A nanobody against an RNase T and DNA polymerase III exonuclease from Denitrovibrio acetiphilus

The binder covers a surface of mixed character on this Denitrovibrio acetiphilus protein, annotated as exonuclease RNase T and DNA polymerase III. Hydrophobic helical side chains lie beside a strand, several serine-rich loops and a scattering of charges. The binder is a nanobody, and both chains are numbered sequentially, without an antibody numbering scheme. All structures and effects on binding described here are computed, not measured.

Target sequence: MPLFRNKEALMAQKVYIDMKTSGISPSKGEIIEICALKPDVDLMTYEMFHAYIKINSDISEIFTEIEGISKEMLDEHGVSIEDAIARFDMFVTGCEIVSFVPEYDLTFLKDAYSKCGLIFNHKVINAVRTGTKETIPTGKSLDEISNYLKVPHHGSDSTIKACEVIAKIHSKTL

Starting nanobody: EVQLVESGGGLVQAGGSLRLSCVASGITLSDFLNAWYRQPPGNERDWVATIKLGRLRYADSVKGRFTVSRDNAKNTLYLQMNSLEPEDTATYYCWDNDDDIWGQGTLVTVSS

Predicted starting complex, target first:
Amino acid sequence: MPLFRNKEALMAQKVYIDMKTSGISPSKGEIIEICALKPDVDLMTYEMFHAYIKINSDISEIFTEIEGISKEMLDEHGVSIEDAIARFDMFVTGCEIVSFVPEYDLTFLKDAYSKCGLIFNHKVINAVRTGTKETIPTGKSLDEISNYLKVPHHGSDSTIKACEVIAKIHSKTL
Amino acid sequence: EVQLVESGGGLVQAGGSLRLSCVASGITLSDFLNAWYRQPPGNERDWVATIKLGRLRYADSVKGRFTVSRDNAKNTLYLQMNSLEPEDTATYYCWDNDDDIWGQGTLVTVSS
């Protein structure tokens, strides 16, 4: 893989995140899946962090269906919140975090970091609202924005696919 | 007091279209999480579509044919159903996560 050519040229390294939760707020749920995607400068490959996260509470039948993640899946494949947050923090350190829903993601991240005895202090920016030469309508879904910008995708059902779409959308609005 | 009321169901021929509405009263629909479900005759309730924080998700059986949307000014959730098939025959329900409430349903019958 090519090495970074210049630290100054890499000051704006971006990482694209997405997550799934077992509820709509930290008082009602927890992070159950998280993905962070860091594209290579060559645009040929990317580095990825992905984790399912074990939780102590149940997941409602509705959330299991909507998110596609069961308690049993998390018990079998999930890691501890402490392990996930430690690895996530290492992965995103020095990067600008890009999210489609920054207030939602930030709220859950702050809660998860706090539960691990850590303070979340990374910058989180909106994927859509950064320096665009095109006017993008507010309040639109990720799929609608993708279609408007003619970004090829196979849906955004998984956090991995969502991160890929978010990266493409942000790249087109720079 | 707090309720969701579905409407717009009816009898339609295969290939046709319907738009369902779900009007909320006693609460304001949020941008967080709303969904459409359906219950075919003699079967269990199935998930159809979700709007969550600007994310739209659809069951595979309706993807490309159905569109969920929300009009905040009218406090109304919509389901636009195109290219209807007899298998879409069901009672359609809307759901609001914040209050964990369901509507009473609106029947859609698709004839061959």

At the outset, the nanobody's CDR1 lies against the target's I24, F63 and I66, and W95 of CDR3 rests on the target's I62 and I66. CDR2 reaches the target's D18, E67 and D157 with basic side chains and also meets Y104, S141 and L142. Mutations are always in the nanobody, and each design is built on, and compared with, the best design so far.

If W95M is introduced into CDR3, binding is predicted to stay about the same. The tryptophan lies against the target's I62 and I66, whereas methionine only grazes them, and the binder's F32 picks up the target's Y104. Either the indole contributes little or the new contact compensates. The mutation is not kept.

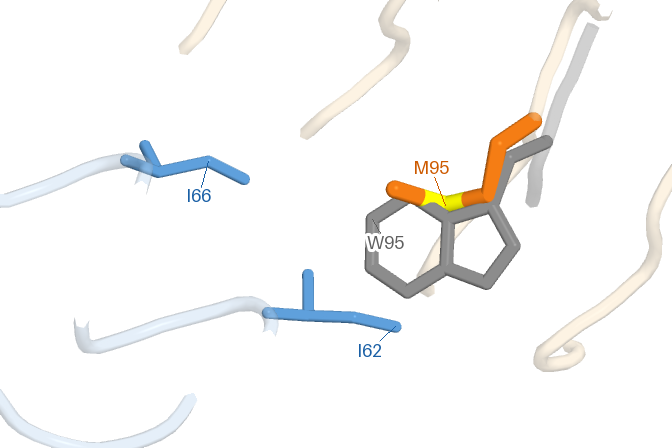
W95M beside the target's I62 and I66, with the old side chain in gray, the new one in orange and target residues in blue. In every panel, a dashed line is a polar contact in that particular model; the description keeps to bonds found in a majority of the models.

With R55G applied in CDR2, predicted binding is reduced. The arginine forms a salt bridge with the target's D18 and leans on L142, and glycine can supply neither the charge nor the reach. That is a plausible cause, but the mutant cannot be placed reliably, so its contacts are uncertain. R55 stays.

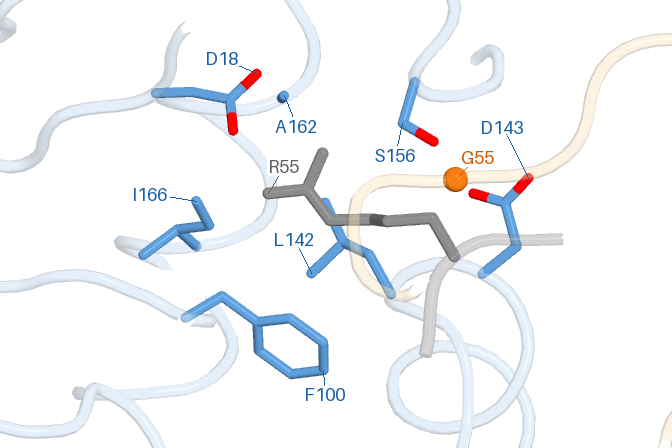
R55G with nearby target residues, including D18, F100 and L142.

T50R, also in CDR2, is predicted to strengthen binding. Threonine only contacts the target's I66. Arginine keeps that contact and extends to salt bridges with the target's E67 and D157, so a long cation appears well suited to this acidic spot. In CDR1, F32 gains the target's T21, S22 and G23, while L33 lets go of I24 and I66. This becomes the best design so far.

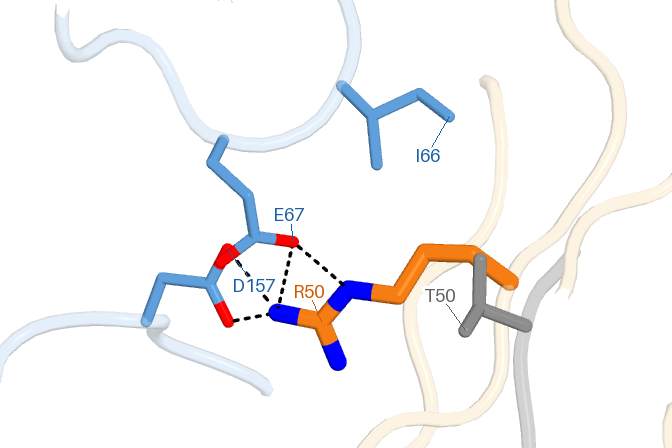
T50R with the target's I66, E67 and D157.

If L53I in CDR2 and N97S in CDR3 are introduced together, modelled binding hardly changes. Isoleucine keeps leucine's contact with the target's Y104 and adds I24 and V101, while serine loses the asparagine's hydrogen bond to the backbone of the target's S22. The binder's R55 also replaces R57 as a partner of the target's D157. Gains and losses may cancel, and neither mutation is kept.

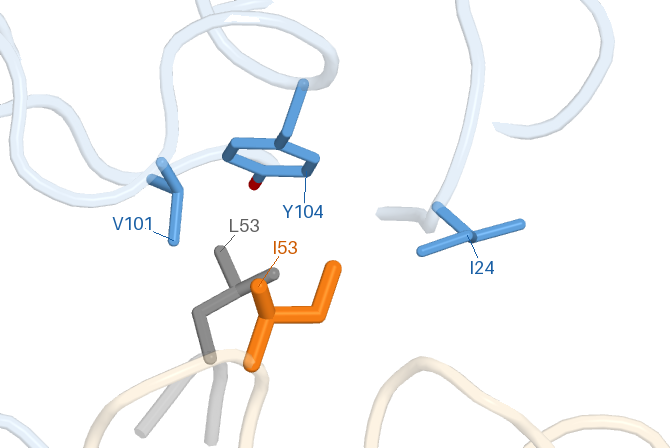
L53I with the target's I24, V101 and Y104.

With L53I paired with D98W in CDR3, binding is expected to weaken. Isoleucine again meets the target's V101 and Y104. Tryptophan preserves the aspartate's contacts with the target's I24 and K28, but loses its hydrogen bond to the I24 backbone and removes a negative charge beside that lysine. Since L53I was tolerated in the previous pair, I suspect D98W, though it is not isolated. Both are dropped.

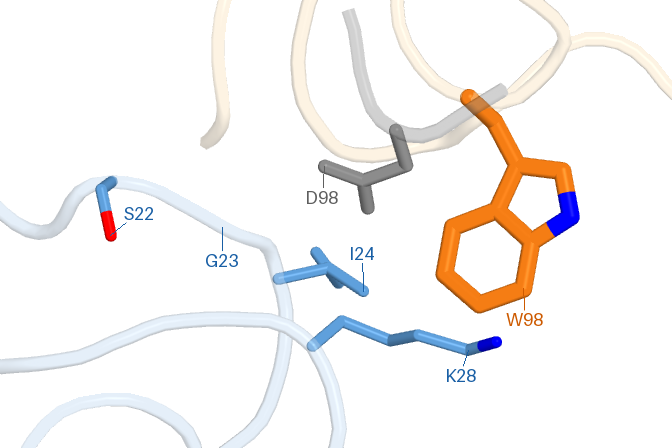
D98W with the target's S22, G23, I24 and K28.

F32V in CDR1, together with D100N in CDR3, weakens predicted binding greatly. The phenylalanine spans the target's T21 to I24, F63 and Y104, and valine reaches only I24. The binder's K52 also trades its salt bridge with the target's E67 for a hydrogen bond to the T21 backbone. Binder residue 100 just brushes the target's I62 in either form. The visible losses centre on F32 and K52, but they need not explain the whole drop. The pair is discarded.

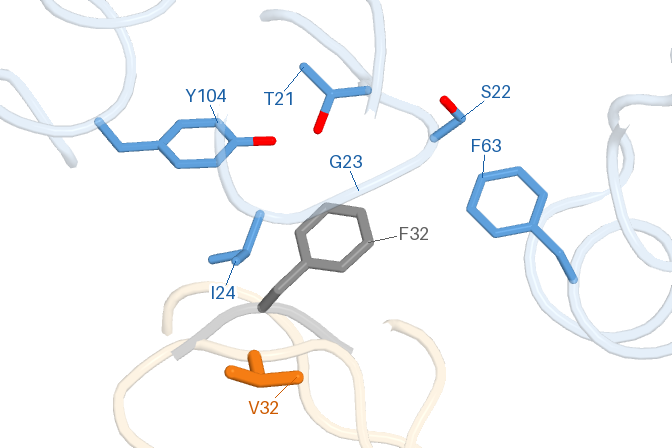
F32V with the target's T21 to I24, F63 and Y104.

If R50Y and R55Y are both introduced into CDR2, binding is predicted to fall sharply. Y50 still touches the target's I66 but has no salt bridges to E67 and D157. Y55 turns the salt bridge with the target's D18 into a hydrogen bond and contacts F100 as well as L142. Aromatic packing seems a poor exchange for two positive charges here, and both arginines stay.

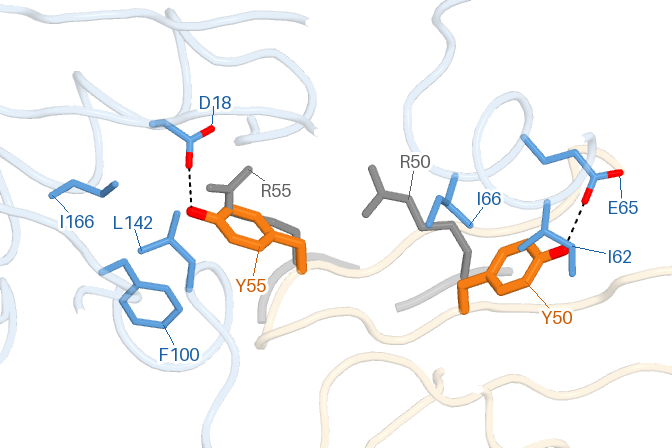
R50Y and R55Y with target residues including D18, I66, F100 and L142.

With R57K in CDR2 and N97Y in CDR3 applied, predicted binding is enhanced. Lysine keeps the arginine's hydrogen bond to the backbone of the target's I66 and its salt bridge with D157, and now nestles against that aspartate. Tyrosine retains the asparagine's bond to the target's S22 backbone and adds packing against S22 and F63. Each preserves the polar interactions while adding contact, so either could be responsible. Both carry forward in the new best design so far.

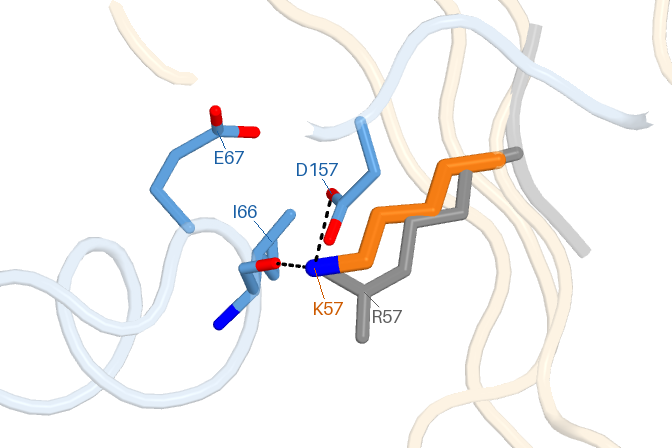
R57K with the target's I66, E67 and D157.

F32S with the CDR2 mutation G54S is predicted to weaken binding. S32 gives up the ring's contacts with the target's T21 to I24 and F63, apart from a faint touch on I24, and the binder's K52 again leaves E67 for the T21 backbone. S54 keeps glycine's main-chain hydrogen bond with the target's L142 and adds a contact with S141. The share of each mutation is unclear, and neither is kept.

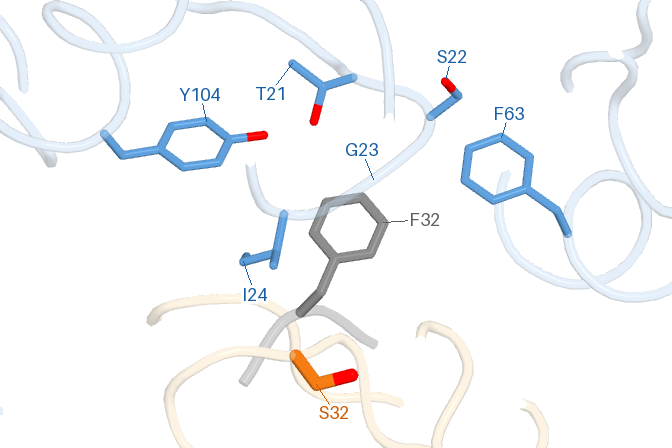
F32S with the target's T21 to I24, F63 and Y104.

If L56A is introduced into CDR2, binding is expected to stay much as it is. Leucine lies against the target's D143 and bonds to it through the backbone, whereas alanine scarcely reaches it. The binder's G54 gains a backbone hydrogen bond to the target's S141. A large side chain seems dispensable at 56, but with no gain, leucine stays.

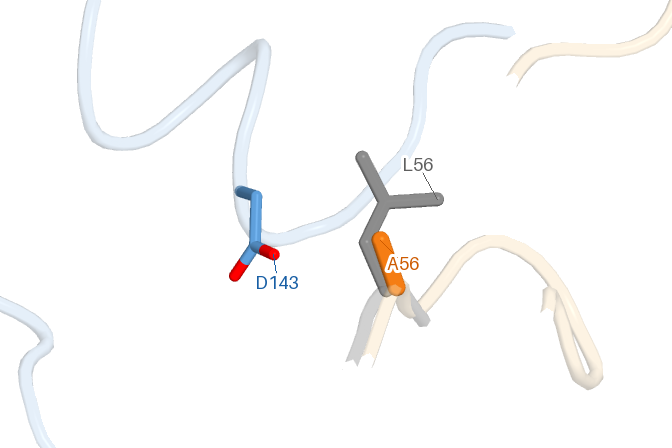
L56A beside the target's D143.

With K52V and L56M applied in CDR2, modelled binding is greatly reduced. Valine loses the lysine's salt bridge and nearly all contact with the target's E67. Methionine keeps the backbone bond to the target's D143 and moves its side chain onto S141 and E144. A short, nonpolar residue at 52, with no replacement polar bond, is the likelier culprit, although the pair does not prove it. Both are dropped.

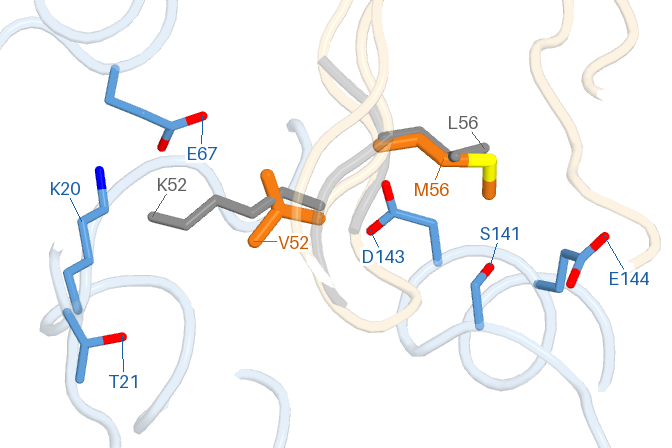
K52V and L56M with target residues including E67, S141, D143 and E144.

F32M with R50P weakens predicted binding severely. Methionine contacts the target's I24 and Y104 but loses T21 to G23 and F63. Proline keeps the target's I66, cannot form the arginine's salt bridge with E67, and may strain the backbone. The nanobody shifts on the target, and its framework residue Y37 loses a hydrogen bond to the target's E65. With so much moving, the cost cannot be apportioned, and the pair is discarded.

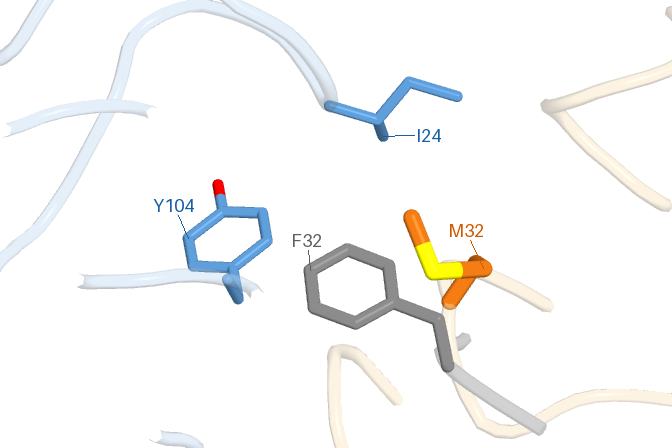
F32M with the target's I24 and Y104, the old binder being superposed on the new pose.

If K52Y is introduced alone, predicted binding stays about level. The salt bridge with the target's E67 goes, but tyrosine lies against the target's K20 and hydrogen-bonds to the T21 backbone. The binder's W47 also gains a bond to the target's E65 backbone. The lysine's charge therefore looks replaceable when other interactions take over, something valine's side chain did not offer. K52 is retained.

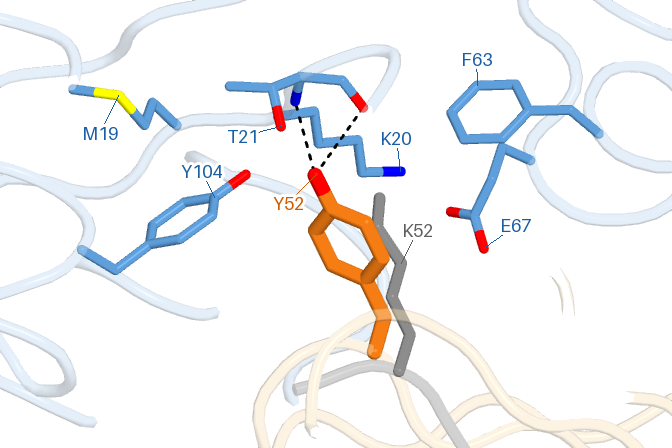
K52Y with target residues including K20, T21 and E67.

With F32A and Y97Q applied, binding is predicted to be maintained. Alanine loses nearly all the ring's contacts, and the binder's K52 again swaps the target's E67 for T21. Glutamine keeps the bond to the target's S22 backbone but not the tyrosine's packing on S22 and F63. The binder's L53 and D98 gain the target's V101 and K28, respectively. The contacts do not explain why this pair is tolerated, and it warns against blaming the earlier drops simply on losing F32. Neither mutation is kept.

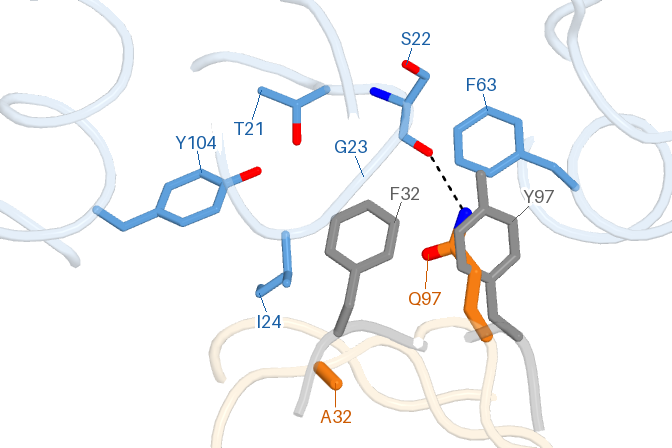
F32A and Y97Q with the target's T21 to I24, F63 and Y104.

A35H, at the end of CDR1, is predicted to weaken binding. Histidine makes fuller contact with the target's I66 than alanine does, but the binder's Y37 loses its hydrogen bond and contact with the target's E65, and F32 loses F63. The larger side chain probably crowds this helical patch. Alanine stays.

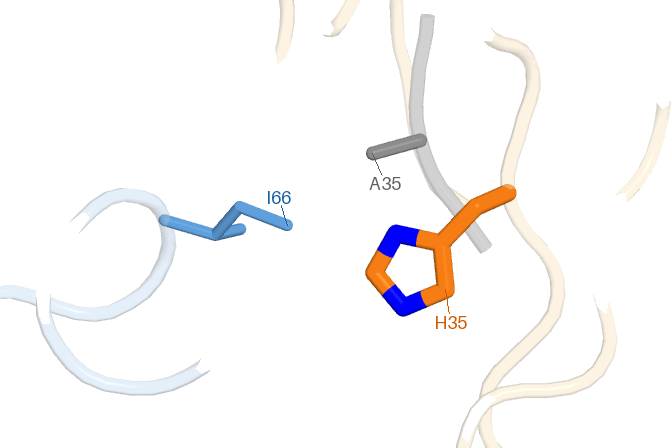
A35H beside the target's I66.

If G54K is introduced, binding is predicted to improve. The main-chain hydrogen bond with the target's L142 survives, and the new side chain lies against the target's F100. Next door, the binder's R55 gains a salt bridge with the target's D157. The lysine forms no salt bridge itself, so the benefit may come from its aliphatic stem and the better-engaged arginine. This is now the best design so far.

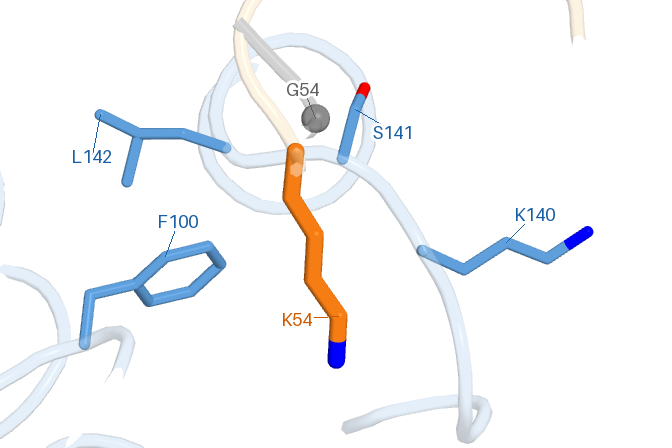
G54K with the target's F100, K140, S141 and L142.

With R50T applied, restoring the original threonine, predicted binding is much reduced. Contact with the target's I66 remains, but the salt bridges with E67 and D157 vanish, the nanobody shifts, and its Y37 loses the target's E65. The binder's K54 finds the target's D18, M19 and V101, apparently without making up the loss. This single reversal supports R50 as an anchor, and it stays.

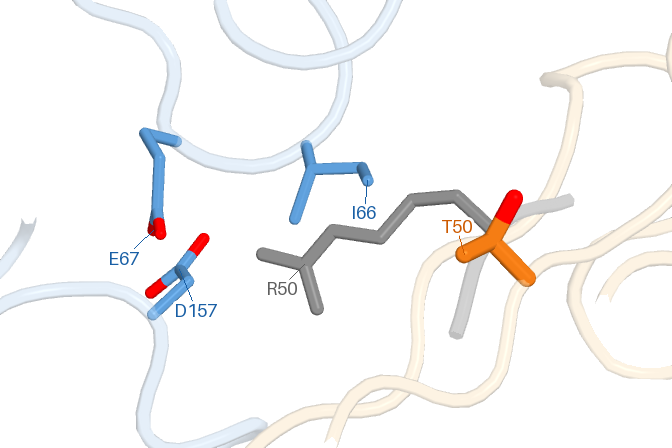
R50T with the target's I66, E67 and D157.

R50T combined with L53I also weakens modelled binding greatly. The same salt bridges are lost, and the binder's W47 comes off the target's I66. Isoleucine adds the target's I24 to the Y104 contact, and the binder's K54 again pairs with the target's D18, but these seem no substitute for the arginine. Both mutations are dropped.

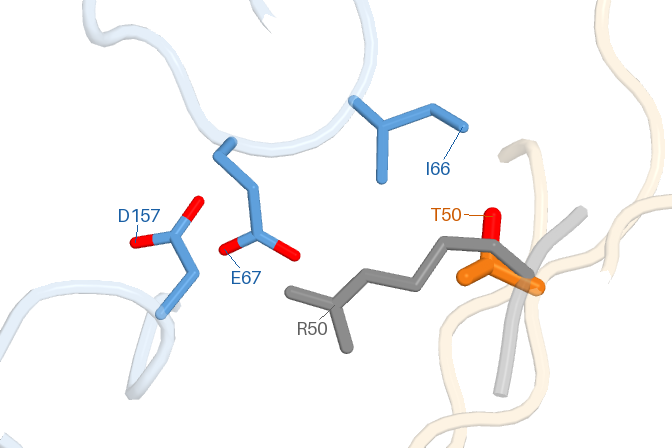
R50T, in the design that includes L53I, with the target's I66, E67 and D157.

The best design overall carries T50R, G54K, R57K and N97Y. Its predicted binding is far better than that of the starting nanobody, although the modelled interface is only moderately confident.

Final nanobody: EVQLVESGGGLVQAGGSLRLSCVASGITLSDFLNAWYRQPPGNERDWVARIKLKRLKYADSVKGRFTVSRDNAKNTLYLQMNSLEPEDTATYYCWDYDDDIWGQGTLVTVSS

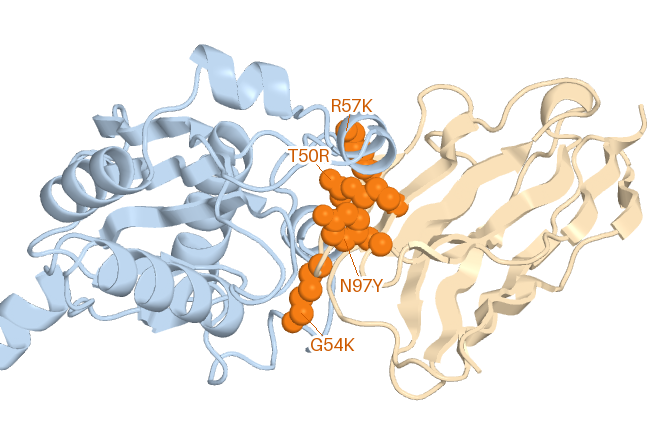
The final complex, with the target in pale blue, the binder in pale orange and the side chains that differ from the start as orange spheres.

For this target, the predictions favor long, positively charged side chains in CDR2. The clearest case is the binder's R50, which lies on the target's I66 and bridges E67 and D157. R55, facing the target's D18 and D157, comes next, and K57 adds a further contact with D157. Lysine at 54 is favored for reaching the target's F100 while keeping the main-chain bond to L142. Position 52 accepts lysine or tyrosine, both long and able to form a polar bond.

Around this core, the binder's F32 and Y97 cover the target's S22 loop and F63, though the evidence that these rings are needed is mixed, and positions 53, 56 and 95 appear tolerant of the changes tried. The predictions argue against removing the arginine at 50 or 55 and against added bulk at 35, where the binder's Y37 loses its bond to the target's E65. More tentatively, they also disfavor a short hydrophobic residue at 52 and a bulky one in place of D98.